A protein surface that mixes hydrophobic side chains with carboxylates poses a double problem: a binder must cover the former without leaving the latter dehydrated and unpaired. The site considered here, on a GIPC GH2 domain-containing protein from Muroidea, was of this kind. One stretch of the target placed Met30 and Ile32 between the acidic Glu27 and Asp34, while another placed Leu62 and Phe65 beside Asp64. The binder was a nanobody, numbered sequentially along its chain. All structures and binding effects described here were computed, and experiments would be needed to confirm them.

Target sequence: MHYLVILSLKPSEAKAKAIEKVDDLLELYMGIRDIDLATTMFEAGKDKRNPDEFAVALDETLGDFAFPDEFVFDVWGAIGDAKQGR

Starting nanobody sequence: DVQLVESGGGSVQAGGSLRLSCAASGKISSKYVMGWFRQAPGKEREGVAAGIFSLGRAYYADSVKGRFTVSLDNAENTVYLQMNSLKPEDTALYYCAAARNLRGFFDNPDEVDYWGQGTQVTVSS

Predicted complex (target, then binder):
Amino acid sequence: MHYLVILSLKPSEAKAKAIEKVDDLLELYMGIRDIDLATTMFEAGKDKRNPDEFAVALDETLGDFAFPDEFVFDVWGAIGDAKQGR
Amino acid sequence: DVQLVESGGGSVQAGGSLRLSCAASGKISSKYVMGWFRQAPGKEREGVAAGIFSLGRAYYADSVKGRFTVSLDNAENTVYLQMNSLKPEDTALYYCAAARNLRGFFDNPDEVDYWGQGTQVTVSS
Repeated sequence: MHYLVILSLKPSEAKAKAIEKVDDLLELYMGIRDIDLATTMFEAGKDKRNPDEFAVALDETLGDFAFPDEFVFDVWGAIGDAKQGR
Repeated sequence: DVQLVESGGGSVQAGGSLRLSCAASGKISSKYVMGWFRQAPGKEREGVAAGIFSLGRAYYADSVKGRFTVSLDNAENTVYLQMNSLKPEDTALYYCAAARNLRGFFDNPDEVDYWGQGTQVTVSS
């Protein structure tokens, strides 16, 4: 018998997966790929506790650019998944 | 109530350079993506370059990468397109544009909020 192991990624693997997901979201919502921007967005949110803190961090880090709300929410979700090893 | 006025178009031989300017008459907030489209006769208008200047990012069509540079002079509220190593295929009417998102530039030009009148660039061989 094997235990049901919830698949958990190492922190570096989870970060890389999340950054690729953010880059995918940039393509979906903006029509561009920009891995450096995706990395900057991940780093801005990785130590935040909630989406409101994330939105403030984006504004402070990236300037006052009005990203679509759906995009910001989905990026927050990708960061949350990384924090949980997903 | 933003007006965009292009200038700097003209004729140049292949291999030459031109610098287009786009003066904005209204306050362009840091929330606009600013950039350039072009339209050659008989072709659809295509995005050439777009800047998210509040983010320090610029994006280019593959056909102009390495040759064109988009930039902003905040003090003069003016966007530039520096065009180097010009080719006859760059001949087109060039439009300045502003949009609230990036989809307008490379995917769906119907999402562009403001257009300039256009400035002609002609590159002879």

In the starting model, the nanobody's CDR1 lay against target residues 64 to 66, CDR2 spanned both stretches, and CDR3 rested on target Ile32. Each design was made from, and compared with, the best one so far, called the reference. All replacements were in the nanobody.

The first design carried Asp107→Lys in CDR3, where the aspartate had made no lasting contact with the target. Computed binding went up, and this design became the reference. The lysine lay against the target's Met30 and Gly31. The binder's Asn101 and Arg103 reached target Pro68, and Arg103 formed a salt bridge with target Glu70, although binder Leu55 lost contact with target Phe65. A longer, positive side chain probably suited this acidic surface better than a short, negative one.

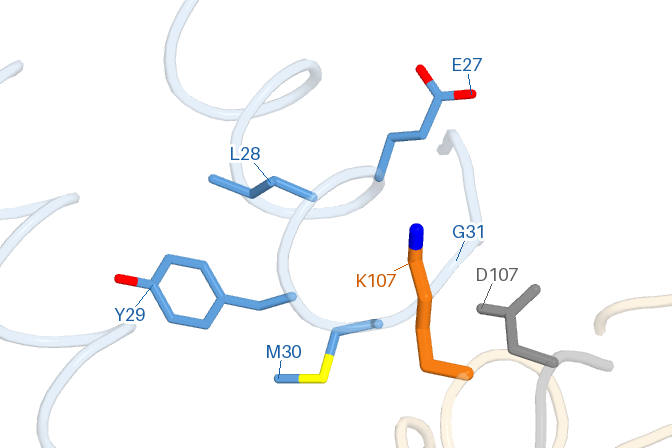
Asp107→Lys is shown beside target residues Glu27 to Gly31, with the old side chain gray, the new one orange and the target's residues blue. Here and below, any dashes link polar atoms that lie close in one sampled model; some don't hold up in repeat predictions, and the text doesn't count them.

Leu55→Met + Tyr59→Gly altered CDR2 at two points. The leucine had touched the target's Leu62, while the tyrosine had covered target Ile32 and Asp34 and hydrogen-bonded to that aspartate. Computed binding fell steeply, and no reliable model of the complex emerged. Glycine removed both the ring and its hydroxyl, a plausible cause, but the methionine's share could not be separated out.

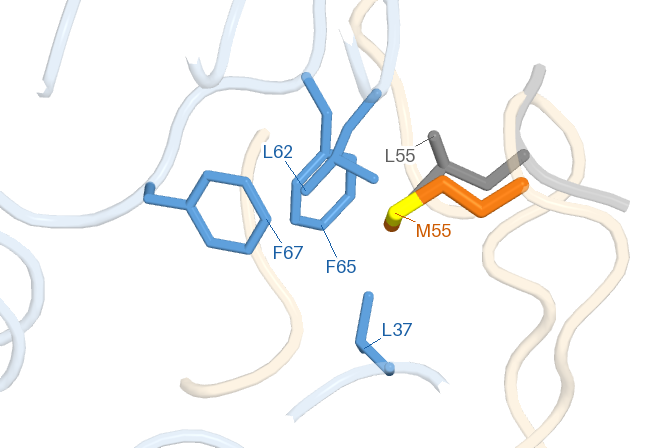
Leu55→Met is shown with the target's Leu37, Leu62, Phe65 and Phe67.

In CDR3, Phe106→Gln replaced a ring that had rested on the target's Gly31 and Ile32. The result was a large drop in computed binding, with the nanobody's placement left uncertain. Glycine exposes a flat piece of backbone and isoleucine offers only hydrocarbon, so a flexible polar amide was probably a poor cover for the pair.

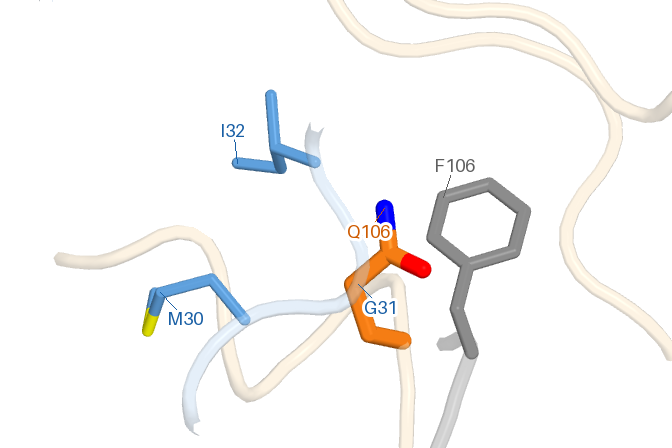
Phe106→Gln is shown with the target's Met30, Gly31 and Ile32.

The next design combined Arg57→Lys + Phe106→Trp. The CDR2 arginine had formed a salt bridge with target Asp34 and touched Asp36, and the phenylalanine had lain over target Gly31 and Ile32. Computed binding rose, and both replacements passed into the new reference. Lys57 kept the salt bridge without touching Asp36, and Trp106 covered the same residues as its predecessor. The binder's Lys107 gained a hydrogen bond to the backbone of target Glu27, while the Asn101 contact with target Pro68 and the Arg103 bridge to target Glu70 disappeared. Each replacement preserved the character of its position, positive or aromatic, but neither could be credited alone.

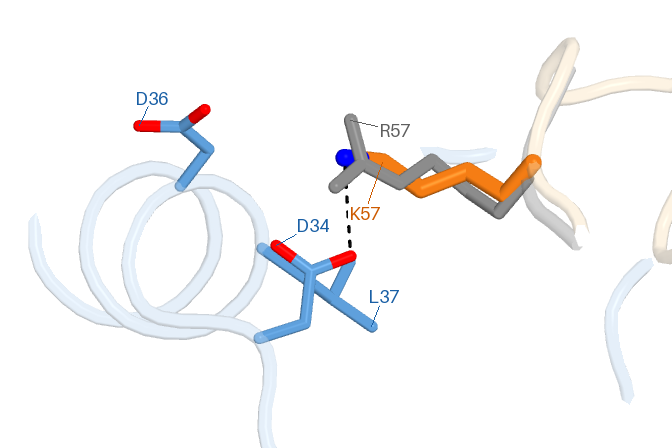
Arg57→Lys is shown with the target's Asp34, Asp36 and Leu37.

Tyr59→Leu put an aliphatic side chain in place of the phenol that had contacted target Ile32 and hydrogen-bonded to Asp34. Computed binding went down sharply, and the complex could not be modelled with confidence. Leucine is shorter than tyrosine and offers a carboxylate nothing, so hydrophobicity alone was apparently insufficient.

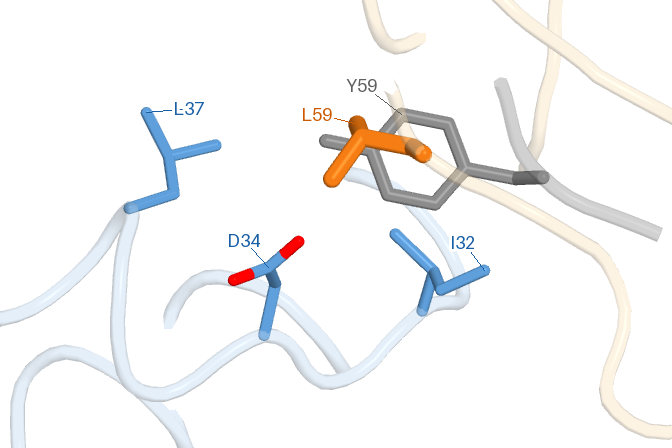
Tyr59→Leu is shown with the target's Ile32, Asp34 and Leu37.

Ser30→Ala + Tyr59→Phe removed a hydroxyl from each position. The CDR1 serine had no persistent target contact in the reference, whereas the tyrosine touched target Ile32 and bonded to Asp34. Computed binding dropped a long way, leaving no dependable geometry. Since phenylalanine retained the ring, loss of the hydrogen bond was the likelier explanation, although the alanine was not tested separately.

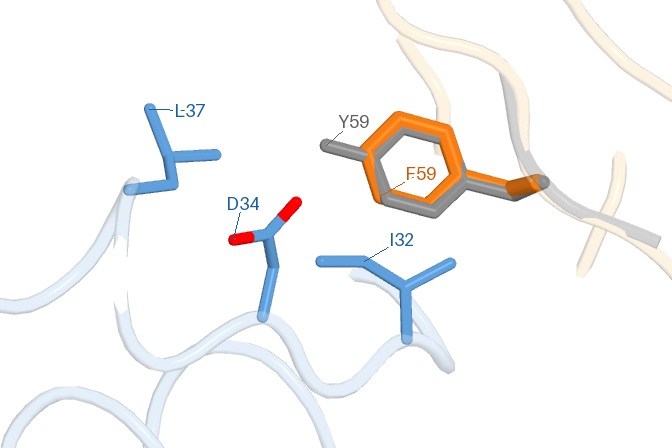
Tyr59→Phe is shown with the target's Ile32, Asp34 and Leu37.

Tyr59→Lys introduced a positive charge where the tyrosine had met the target's Ile32 and Asp34. This sent computed binding far down, and the model gave no trustworthy orientation. A lysine can pair with aspartate, but the position seemed to require a rigid ring that both covered Ile32 and held a hydrogen-bond donor in place.

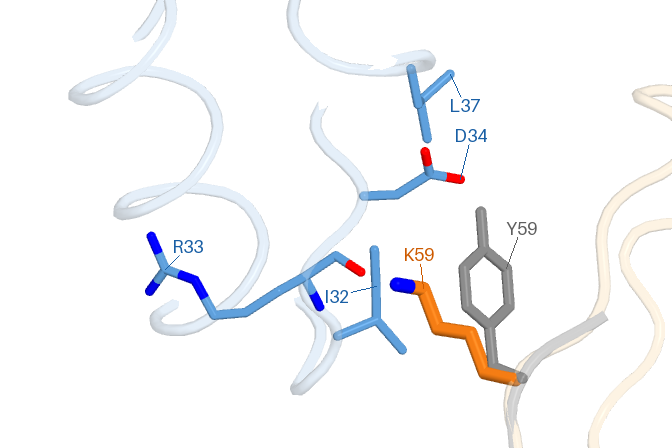
Tyr59→Lys is shown with the target's Ile32, Arg33, Asp34 and Leu37, with the variant laid onto the earlier design's pose.

Leu102→Arg changed a CDR3 residue that had nestled against target Met30 and Ile32. A large fall in computed binding followed. The arginine only grazed target Tyr29. Binder Gly104 and Trp106 gained hydrogen bonds to the backbone of target Tyr29 and Gly31, respectively, but Trp106 left Ile32 and Lys107 lost its bond to Glu27. The charged group probably could not occupy the leucine's nonpolar seat, however acidic the wider surface.

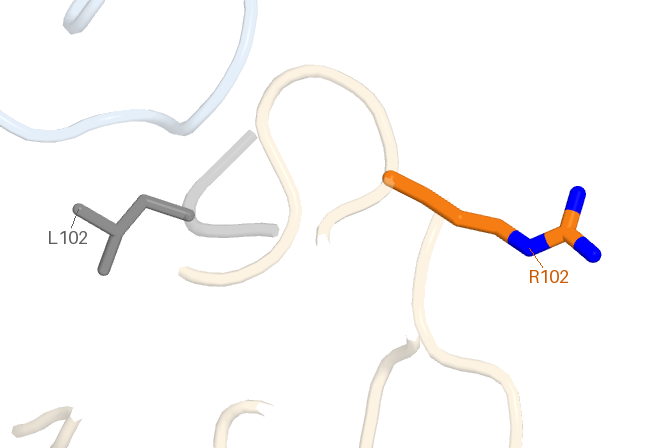
Leu102→Arg is shown with the old binder laid onto the new pose, and no target residue is close enough to be drawn.

Leu55→Ile moved the branch point of a side chain that, in the current reference, touched target Leu62 and Phe65. Computed binding was essentially unchanged, and the reference stood. Isoleucine kept the Leu62 contact but not the one with Phe65, suggesting that exact hydrocarbon shape mattered little here.

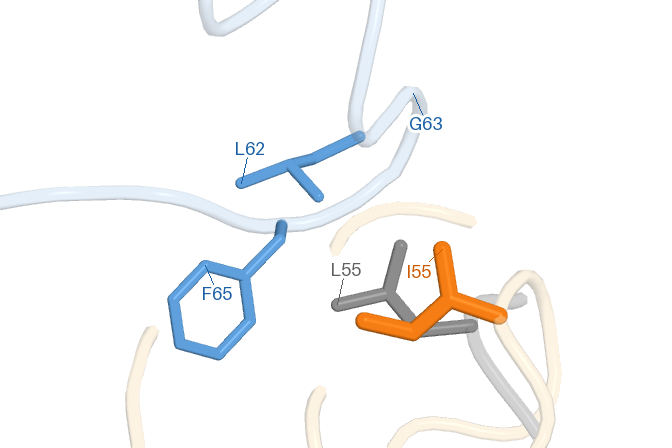
Leu55→Ile is shown with the target's Leu62, Gly63 and Phe65.

In CDR3, Arg103→Leu exchanged a residue that had hydrogen-bonded to the backbone of target Tyr29 and lain along Tyr29, Met30 and Pro68. Computed binding went down. Leucine made only marginal contact with those residues, and the binder's Lys107 lost its hydrogen bond to target Glu27. The arginine had probably supplied both reach and a donor for a backbone carbonyl.

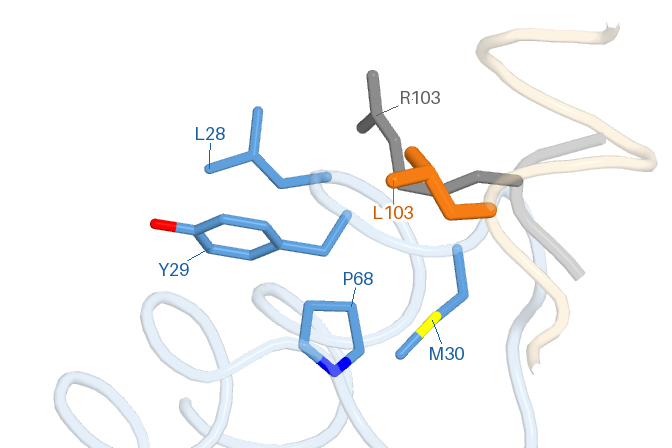
Arg103→Leu is shown with the target's Leu28, Tyr29, Met30 and Pro68.

Lys31→Arg + Arg103→Phe paired a change in CDR1, where the lysine had touched target Asp64, with another at the arginine bonded to target Tyr29. Computed binding declined. Arg31 kept the Asp64 contact, but Phe103 merely brushed target Tyr29 and Met30, and Lys107 again lost its bond to Glu27. The resemblance to the leucine result pointed to position 103, without excluding an effect of Arg31.

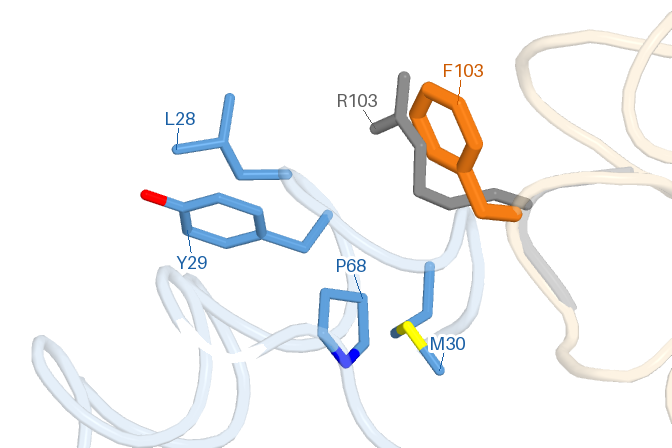
Arg103→Phe is shown with the target's Leu28, Tyr29, Met30 and Pro68.

Arg100→Phe + Arg103→Thr replaced two CDR3 arginines, the first scarcely touching target Ala66 and the second lying along Tyr29, Met30 and Pro68. Computed binding was lower. Phe100 remained peripheral, while Thr103 skimmed target Tyr29 and Pro68 without the backbone hydrogen bond. Threonine was probably too short to deliver its donor, though the loss of either positive charge could have contributed.

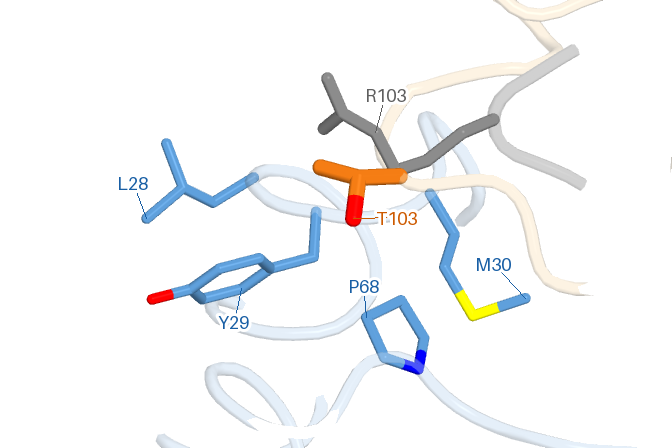
Arg103→Thr is shown with the target's Leu28, Tyr29, Met30 and Pro68.

Tyr59→Thr + Arg100→Tyr changed the tyrosine on target Ile32 and Asp34 together with the arginine near target Ala66. Down went computed binding, by a wide margin, and no convincing complex formed. A hydroxyl on so short a side chain probably could not reach Asp34, although the effect of Tyr100 was not isolated.

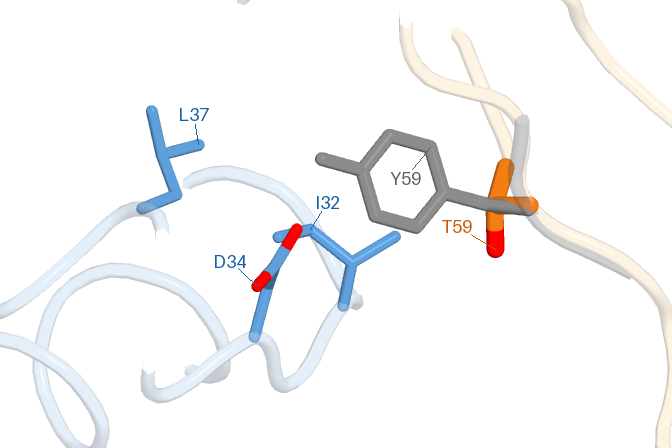
Tyr59→Thr is shown with the target's Ile32, Asp34 and Leu37, with the variant laid onto the earlier design's pose.

Ser30→Thr added a methyl group to a CDR1 residue lacking any stable target contact. Computed binding held about level, and the replacement was not kept. Threonine made only glancing contact with target Phe65, as expected at the rim of an interface.

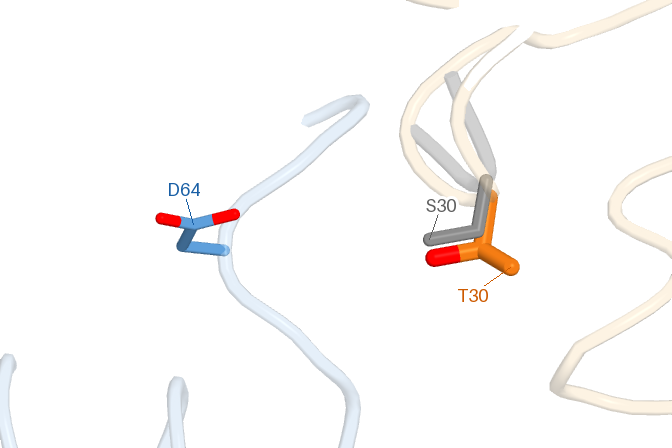
Ser30→Thr is shown with the target's Asp64.

Lys107→Thr shortened the side chain that had bonded to the backbone of target Glu27 and touched Leu28 and Gly31. Computed binding went down greatly. Threonine found no lasting contact, binder Trp106 left target Gly31, and binder Lys31 left target Asp64. Like the original aspartate, threonine presumably lacked the length and positive charge to engage this helix end.

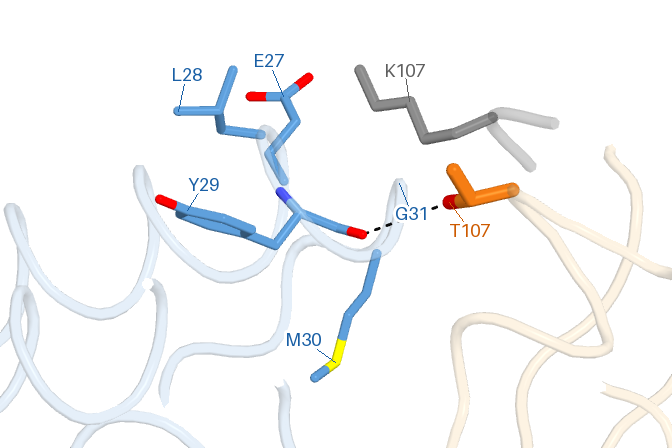
Lys107→Thr is shown with target residues Glu27 to Gly31.

Leu55→Gln placed an amide where the leucine had touched target Leu62 and Phe65. Computed binding went up by a large margin, making this the reference. Glutamine kept the Phe65 contact and hydrogen-bonded to the backbone of target Thr61. Binder Ser54 gained a hydrogen bond to target Asp64, Ile52 touched Asp64 and Lys57 reached Phe65, while binder Lys31 and Val33 lost their contacts. The amide probably satisfied a backbone group that neither leucine nor isoleucine could, drawing CDR2 into a closer fit.

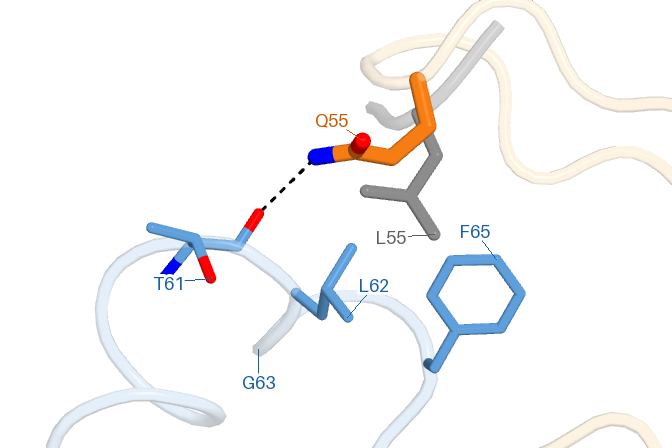
Leu55→Gln is shown with the target's Thr61, Leu62, Gly63 and Phe65.

This design was the best overall. It carried Leu55→Gln + Arg57→Lys + Phe106→Trp + Asp107→Lys, with a confidently modelled interface and computed binding far above that of the start.

Final nanobody sequence: DVQLVESGGGSVQAGGSLRLSCAASGKISSKYVMGWFRQAPGKEREGVAAGIFSQGKAYYADSVKGRFTVSLDNAENTVYLQMNSLKPEDTALYYCAAARNLRGFWKNPDEVDYWGQGTQVTVSS

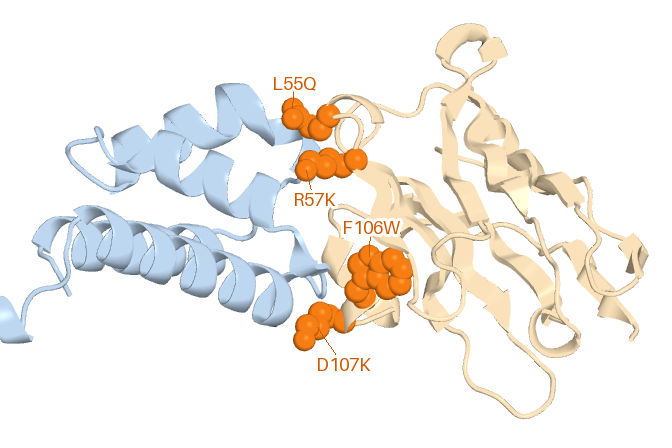
The whole final complex is shown with the target pale blue, the binder pale orange and the side chains that differ from the start as orange spheres.

The predictions favored an interface carried by CDR2 and CDR3, with nonpolar cover for target Met30, Ile32 and Phe65 and well-placed donors around it. In CDR2, that meant tyrosine at 59 and a positive side chain at 57 for target Asp34, and glutamine at 55 for the Thr61 backbone. In CDR3, it meant leucine at 102 and an aromatic ring at 106 over target Ile32, with long, positive Arg103 and Lys107 reaching the backbone of target residues 27 to 29. The predictions disfavored every design that replaced Tyr59, polar or charged groups at 102 and 106, and short or uncharged side chains at 103 and 107.